Designing a minibinder for a Micrococcaceae DUF4259 domain-containing protein

The starting design is an 86-residue helical minibinder: SEAEEEAIMEAIKRLVRPLKDESDRIVADPDADDPERQELLAEIKELHATVQAILDEAEANGGSKKYILFLRRQLRRLERMRGRLQ

Its target is a DUF4259 domain-containing protein from Micrococcaceae, possibly a single domain of it: MGAWGRNVFQNDTALDIVDEVLDGTFDLDEFRRNFRRDEDEGYLTASQGAALLTLGALVRIARNEDHADLEALLEHAETDEVDLTAFIDQFSDEDIETLRELIGVVIREPSCSELYQLWEESGELEQWLEYSRECLP

Modelled complex:
Amino acid sequence: MGAWGRNVFQNDTALDIVDEVLDGTFDLDEFRRNFRRDEDEGYLTASQGAALLTLGALVRIARNEDHADLEALLEHAETDEVDLTAFIDQFSDEDIETLRELIGVVIREPSCSELYQLWEESGELEQWLEYSRECLP
Amino acid sequence: SEAEEEAIMEAIKRLVRPLKDESDRIVADPDADDPERQELLAEIKELHATVQAILDEAEANGGSKKYILFLRRQLRRLERMRGRLQ
């Protein structure tokens, strides 16, 4: 329930990104324009955190790195394999580094991350942190 | 036919994208007008009904698996948009 060790299907934000990637309509430039971090407040909402973790997981899957969500992704897509080439080709090395840095903010402390705060309040913080570190590309 | 399915999928992508963009804007804006929200909800409801009808026809007439999965995915996307706006 609100389960620790989550796959990409645990929240609506993650499902939106996954479905765009599966449709071939995910656009990283558009994602950045819509992402509100450029307000430079140093605080990430729960939706922003969920989106970043989902992108991290998908980058790792696309690069054939072990990730716990691969089987859940295949089950959601109802297929034996997914082609993430169009997705991963959108990321430069700098984009990957930026994503890694932002995920670092998501999992740093409650003062900079609403998602961290919510998981801490639920009593499941350490399990969530363990999962979230595996989303680091 | 396969060509007709592809054309319909592309058309639906073009219809869904602006609804998703507007939904994200409204959800993120603390001052968003209720009339804008209600107009968007009506557009989402209309597209959902259209996609549902297309899915029903595809299932009845043996549409390809790729096409049926795409249509189901779009319905879930529209339902998520609706849920956030309500």

All structures and binding effects described here are computed predictions, not experimental measurements.

The binder lays helices 1 and 3 against an acidic surface. On helix 3, R73, R77, R80 and R84 form salt bridges along a strip made of target D16, D19, E20 and D23. Binder F70 and Q74 also meet target D23, and binder L69 rests against target E78. On helix 1, K13 hydrogen-bonds to the target backbone, while R17 and K20 pair with target E30 and D16, respectively. Each trial mutates the reference, meaning the best binder so far.

1. What does L69R/F70Y/R80K do? Prediction: The effect is strongly negative. In the reference, L69 and F70 lie against target E78 and D23, and R80 bridges target D16 and D19. The variant cannot be placed reliably despite its extra positive charge, so its new contacts are unknown.

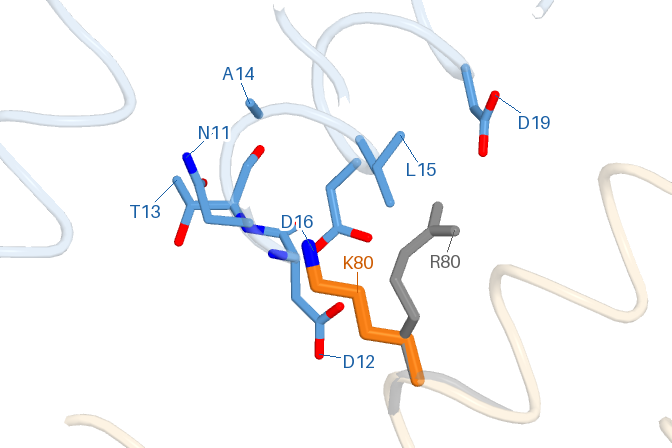
R80K laid onto the reference pose near target D12, L15, D16 and D19, with the old side chain gray, the new one orange and target residues blue. In every panel, a dashed line is a polar contact in that particular model; the discussion ignores those that don't recur across predictions.

2. How does A28Q/L69H/R77V fare? Prediction: It underperforms badly in silico. Q28 grazes target D38, and H69 adds a hydrogen bond to target E78. V77 still touches target D19 but loses arginine's salt bridges to target E20 and D23. That loss may contribute, though the trial does not isolate it.

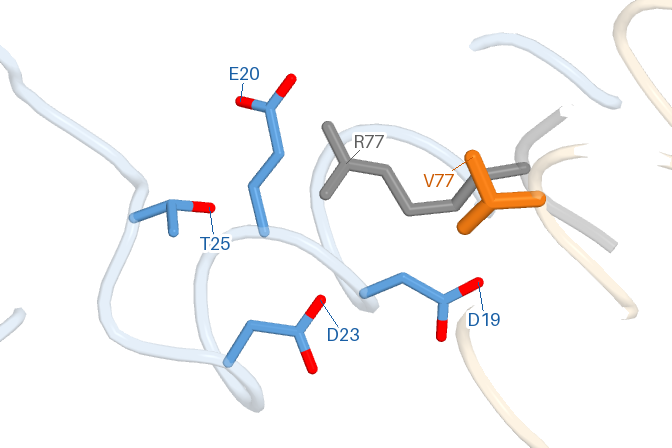
R77V beside target D19, E20 and D23.

3. What follows from E39A/L40A/E79D? Prediction: The calculation favors it, and it becomes the reference. Binder positions 39 and 40 on helix 2 and 79 on helix 3 have no lasting target contact before or after. Binder R76 gains a hydrogen bond to the backbone of target H76, so the benefit may be indirect.

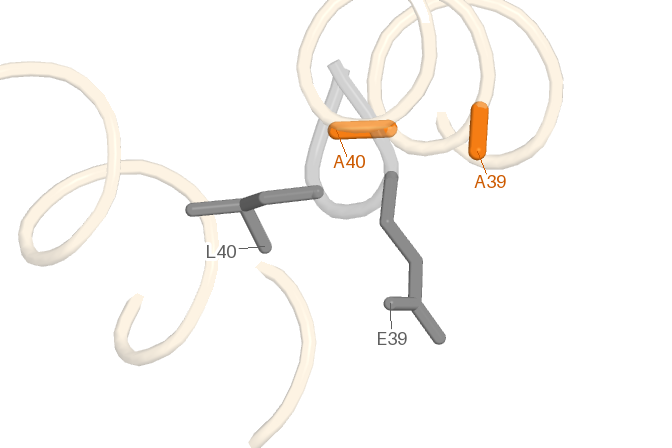
E39A and L40A, with no target residue near enough to draw.

4. What is the effect of R80I? Prediction: The variant is expected to bind much worse. On helix 3, R80 lies against target D12 and L15, hydrogen-bonds to the L15 backbone and pairs with target D16 and D19. Isoleucine's side chain offers neither charge nor hydrogen bonds, and no dependable pose emerges.

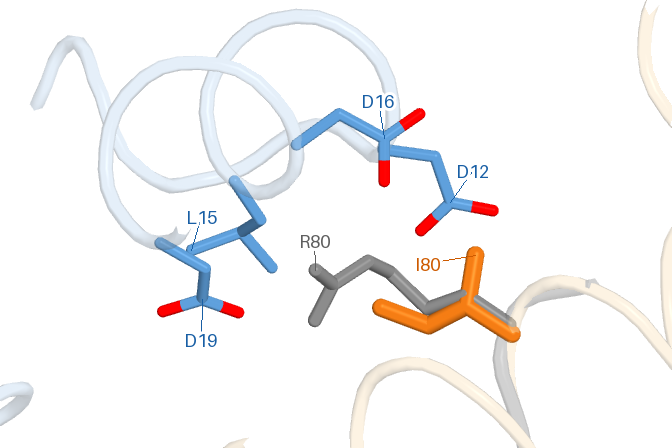
R80I laid onto the reference pose near target D12, L15, D16 and D19.

5. How does R80V compare with the reference? Prediction: It is heavily disfavored, and its placement is uncertain. Short, nonpolar valine probably leaves target D16 and D19 without the charged partner that arginine supplies.

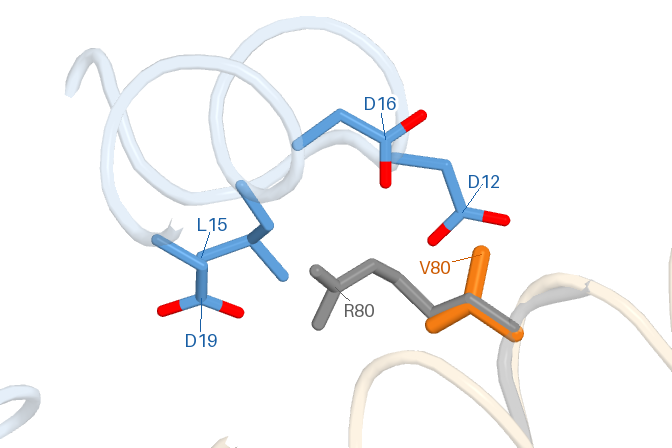
R80V overlaid on the reference pose beside target D16 and D19.

6. What happens with L69Y/R76T/R77S? Prediction: The effect is large and negative. The mutations enlarge the side chain beside target E78 and remove the arginines that pair with target E78 and D23. Small hydroxyl side chains probably cannot replace those long, charged ones, but there is no trustworthy pose to check.

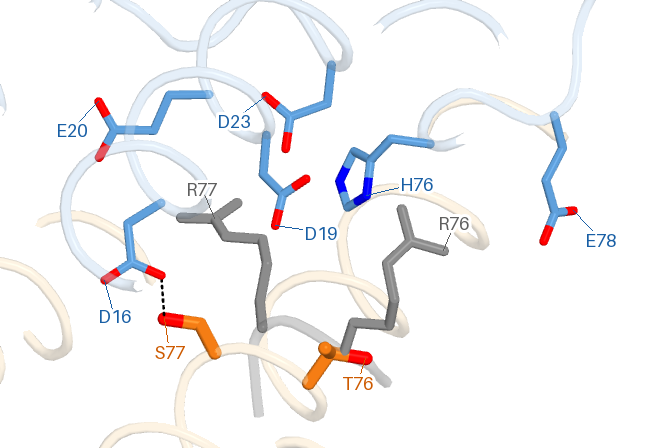
R76T and R77S near target D19, D23, H76 and E78.

7. What does R73F do? Prediction: It underperforms by a wide margin in silico. R73 stretches across target D19 and L22 and forms a salt bridge with target D23. Phenylalanine offers a packing surface but no charge, which may explain why the variant has no clear placement.

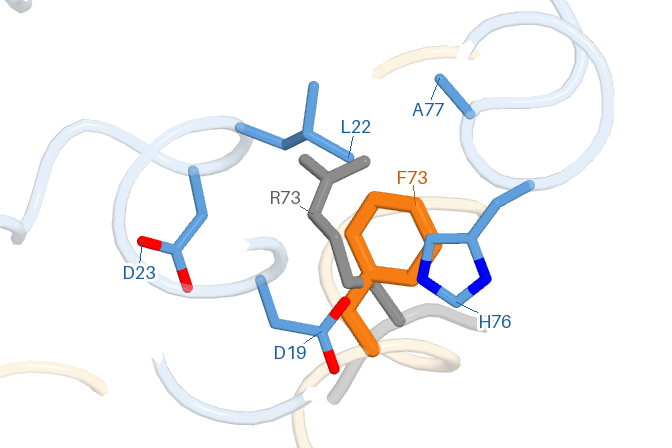
R73F beside target D19, L22 and D23.

8. How does Q74K fare? Prediction: The calculation strongly disfavors it. Q74 hydrogen-bonds to target D23. Lysine could in principle pair with that acid, yet no reliable pose results. Binder R73 and R77 already engage it, so another positive charge may crowd the site.

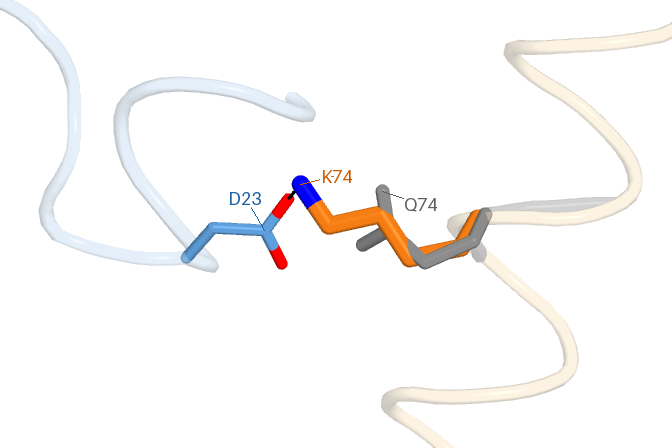
Q74K beside target D23.

9. What does R80K do alone? Prediction: Modelled binding is far worse, and the pose is unresolved. Lysine keeps the charge, so arginine's reach and broad guanidinium group probably matter for engaging target D16, D19 and the L15 backbone together. This mutation could suffice to explain trial 1.

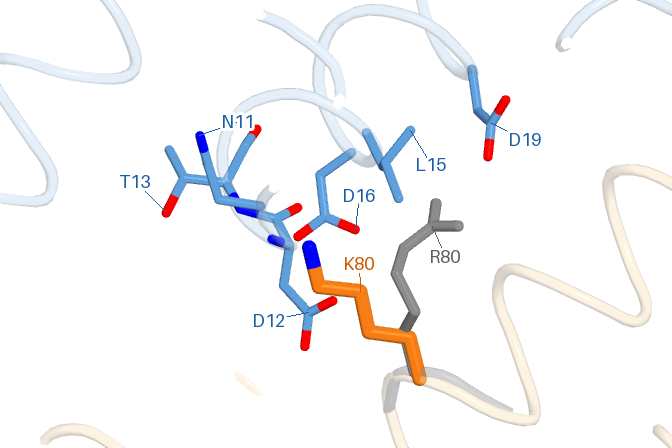
R80K laid onto the reference pose near target L15, D16 and D19.

10. What comes of K20L/D21P/L69I/R76F? Prediction: The effect is sharply negative, with no credible pose. Nonpolar side chains replace K20 and R76, the salt-bridge partners of target D16 and E78, and proline may distort helix 1. These possible costs cannot be separated from each other or from L69I.

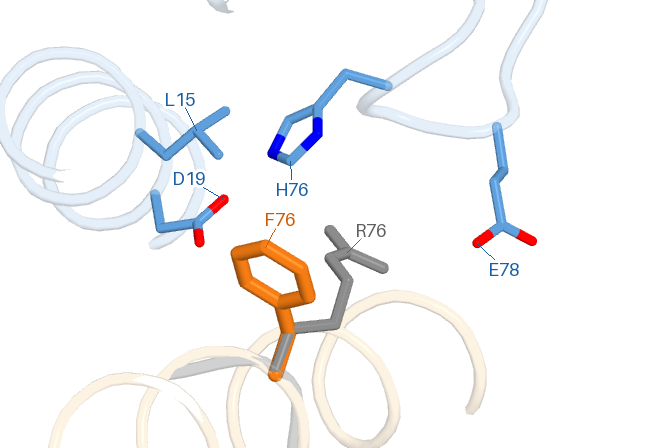
R76F overlaid on the reference pose near target H76 and E78.

11. How does E2K/D21K/R77M/L78F compare? Prediction: The effect is roughly neutral, and the reference stays. M77 only brushes the target, giving up the salt bridge to target D23, and binder R76 and R80 lose their hydrogen bonds to the target backbone. D21K removes a negative charge near target E30, which may compensate. Binder positions 2 and 78 make no lasting contact.

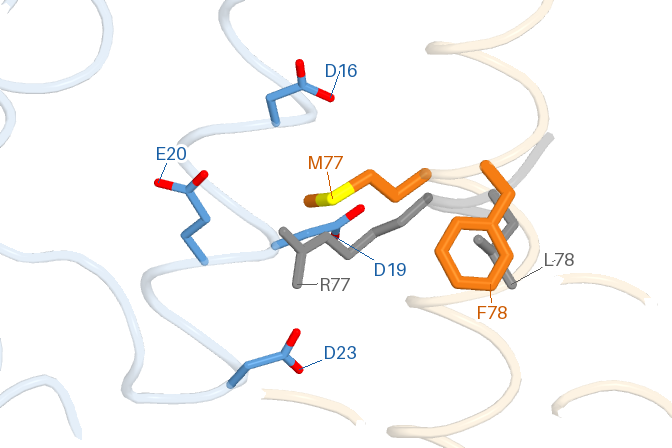
R77M and L78F, with target D16, D19, E20 and D23.

12. What happens with Q74Y/R76S/R84Y? Prediction: It greatly underperforms in silico. In the reference, Q74 bonds to target D23, R76 to target H76 and E78, and R84 to target D12 and D16. The variant's pose is uncertain, but removing two positive charges from helix 3 plausibly weakens its match to these acids.

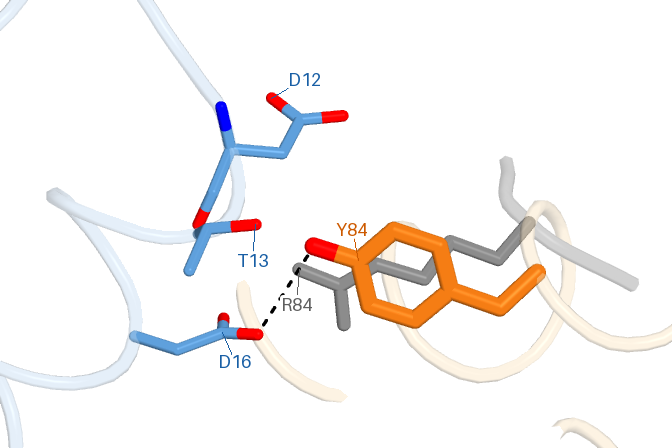
R84Y near target D12, T13 and D16.

13. What is the effect of R72P/R73K/Q74M/R80Q? Prediction: It is strongly disfavored and cannot be positioned with confidence. The mutations alter the binder's partners for target E78 (R72), D23 (R73 and Q74), and D16 and D19 (R80). Proline may also disrupt helix 3, so several causes are possible.

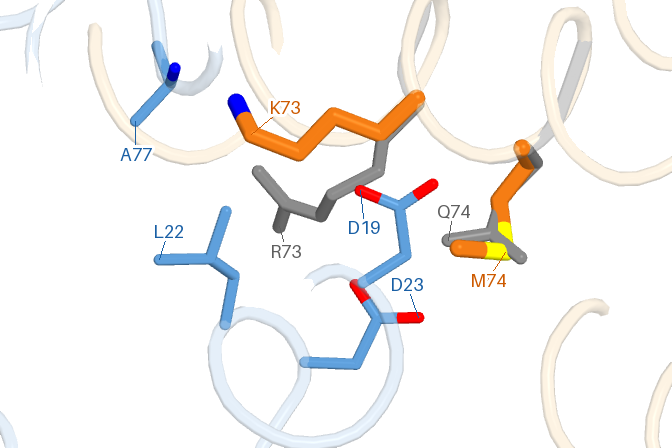
R73K and Q74M laid onto the reference pose near target D19, L22 and D23.

14. What does R17K do? Prediction: The effect is positive, and the mutation joins the reference. On helix 1, lysine keeps arginine's salt bridge to target E30, while binder R76 loses its hydrogen bond to the target H76 backbone. These contacts do not explain the gain.

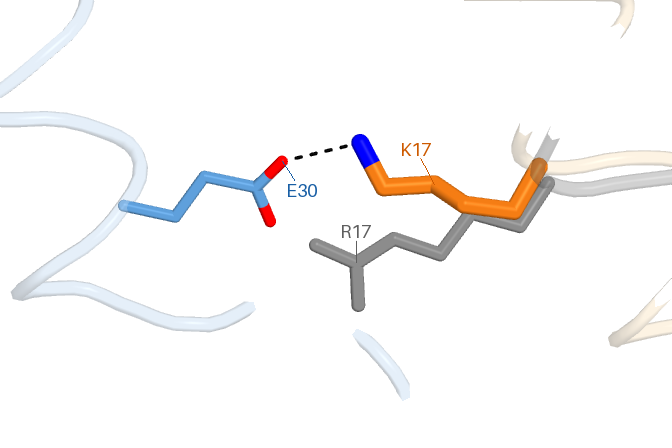
R17K beside target E30.

15. How does F70L/R72K/D79E fare? Prediction: It is expected to bind much worse, and its contacts are undetermined. F70L removes the aromatic ring lying against target D23, and R72K shortens a salt-bridge partner of target E78. D79E reverses an earlier mutation at a position without steady contact. All charges are preserved, suggesting that shape matters too.

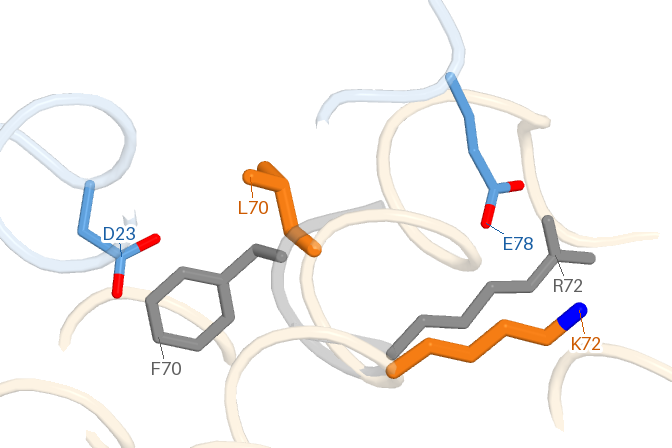
F70L and R72K near target D23 and E78.

16. What follows from D21K/D34E/L69I/L78F? Prediction: It outperforms the reference in silico, and all four mutations are carried forward. I69 rests on target E78 as leucine does, while binder K21, E34 and F78 make no lasting contact. Binder K17 gains a hydrogen bond to the target T25 backbone, although R77 loses contact with target D19 and E20, and R80 its bond to the target L15 backbone. Relief of repulsion between binder D21 and target E30 is a plausible cause, but is not isolated.

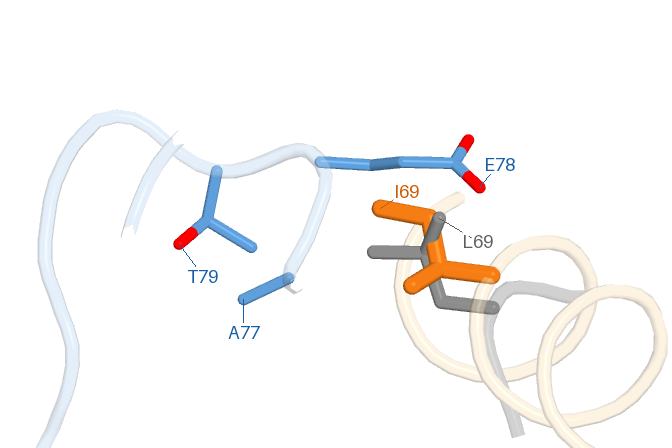
L69I beside target A77, E78 and T79.

17. What happens with K13H/K17H/K20H? Prediction: The calculation heavily disfavors it. H13 still touches target T25 but loses target D23. H17 gives up its bonds to target T25 and E30, and H20 trades a salt bridge with target D16 for a hydrogen bond. Shorter and mostly uncharged, histidine probably suits this acidic surface less well than lysine.

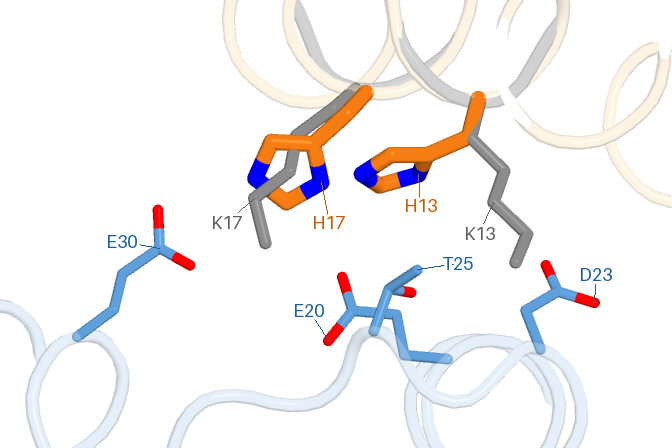
K13H and K17H near target E20, D23, T25 and E30.

The best design comes from trial 16, carries R17K/D21K/D34E/E39A/L40A/L69I/L78F/E79D, and is predicted to bind far better than the start, with a confidently modelled interface: SEAEEEAIMEAIKRLVKPLKKESDRIVADPDADEPERQAALAEIKELHATVQAILDEAEANGGSKKYIIFLRRQLRRFDRMRGRLQ

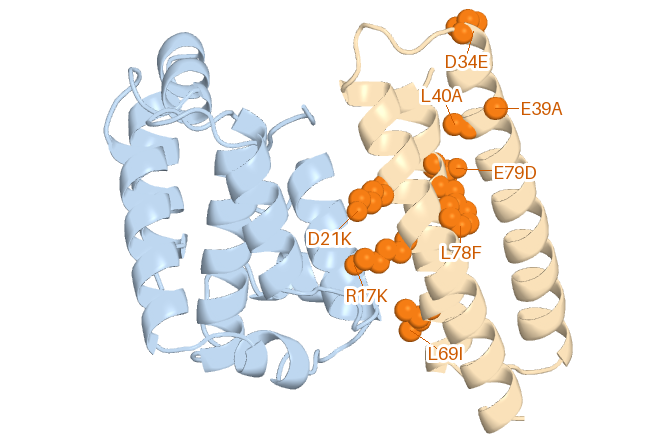
The final complex, with the target pale blue, the binder pale orange and side chains that differ from the start as orange spheres.

For this target, the predictions favor long, positive side chains in specific places. On binder helix 3, the clearest cases are R80 at target D16 and D19, where even lysine falls short, and R73 at target D23, alongside a neutral hydrogen-bonding Q74. Less directly, they support aromatic F70 at target D23, R72, R76 and aliphatic I69 at target E78, and R84 at target D12 and D16. Binder R77 also pairs with target D23, though methionine is tolerated there in one combination.

On helix 1, they favor lysines at 13, 17 and 20, facing target D23, E30 and D16, and possibly no acid at binder position 21. They argue against replacing the interface's basic residues with short or uncharged ones, and against assuming that keeping or adding positive charge is enough.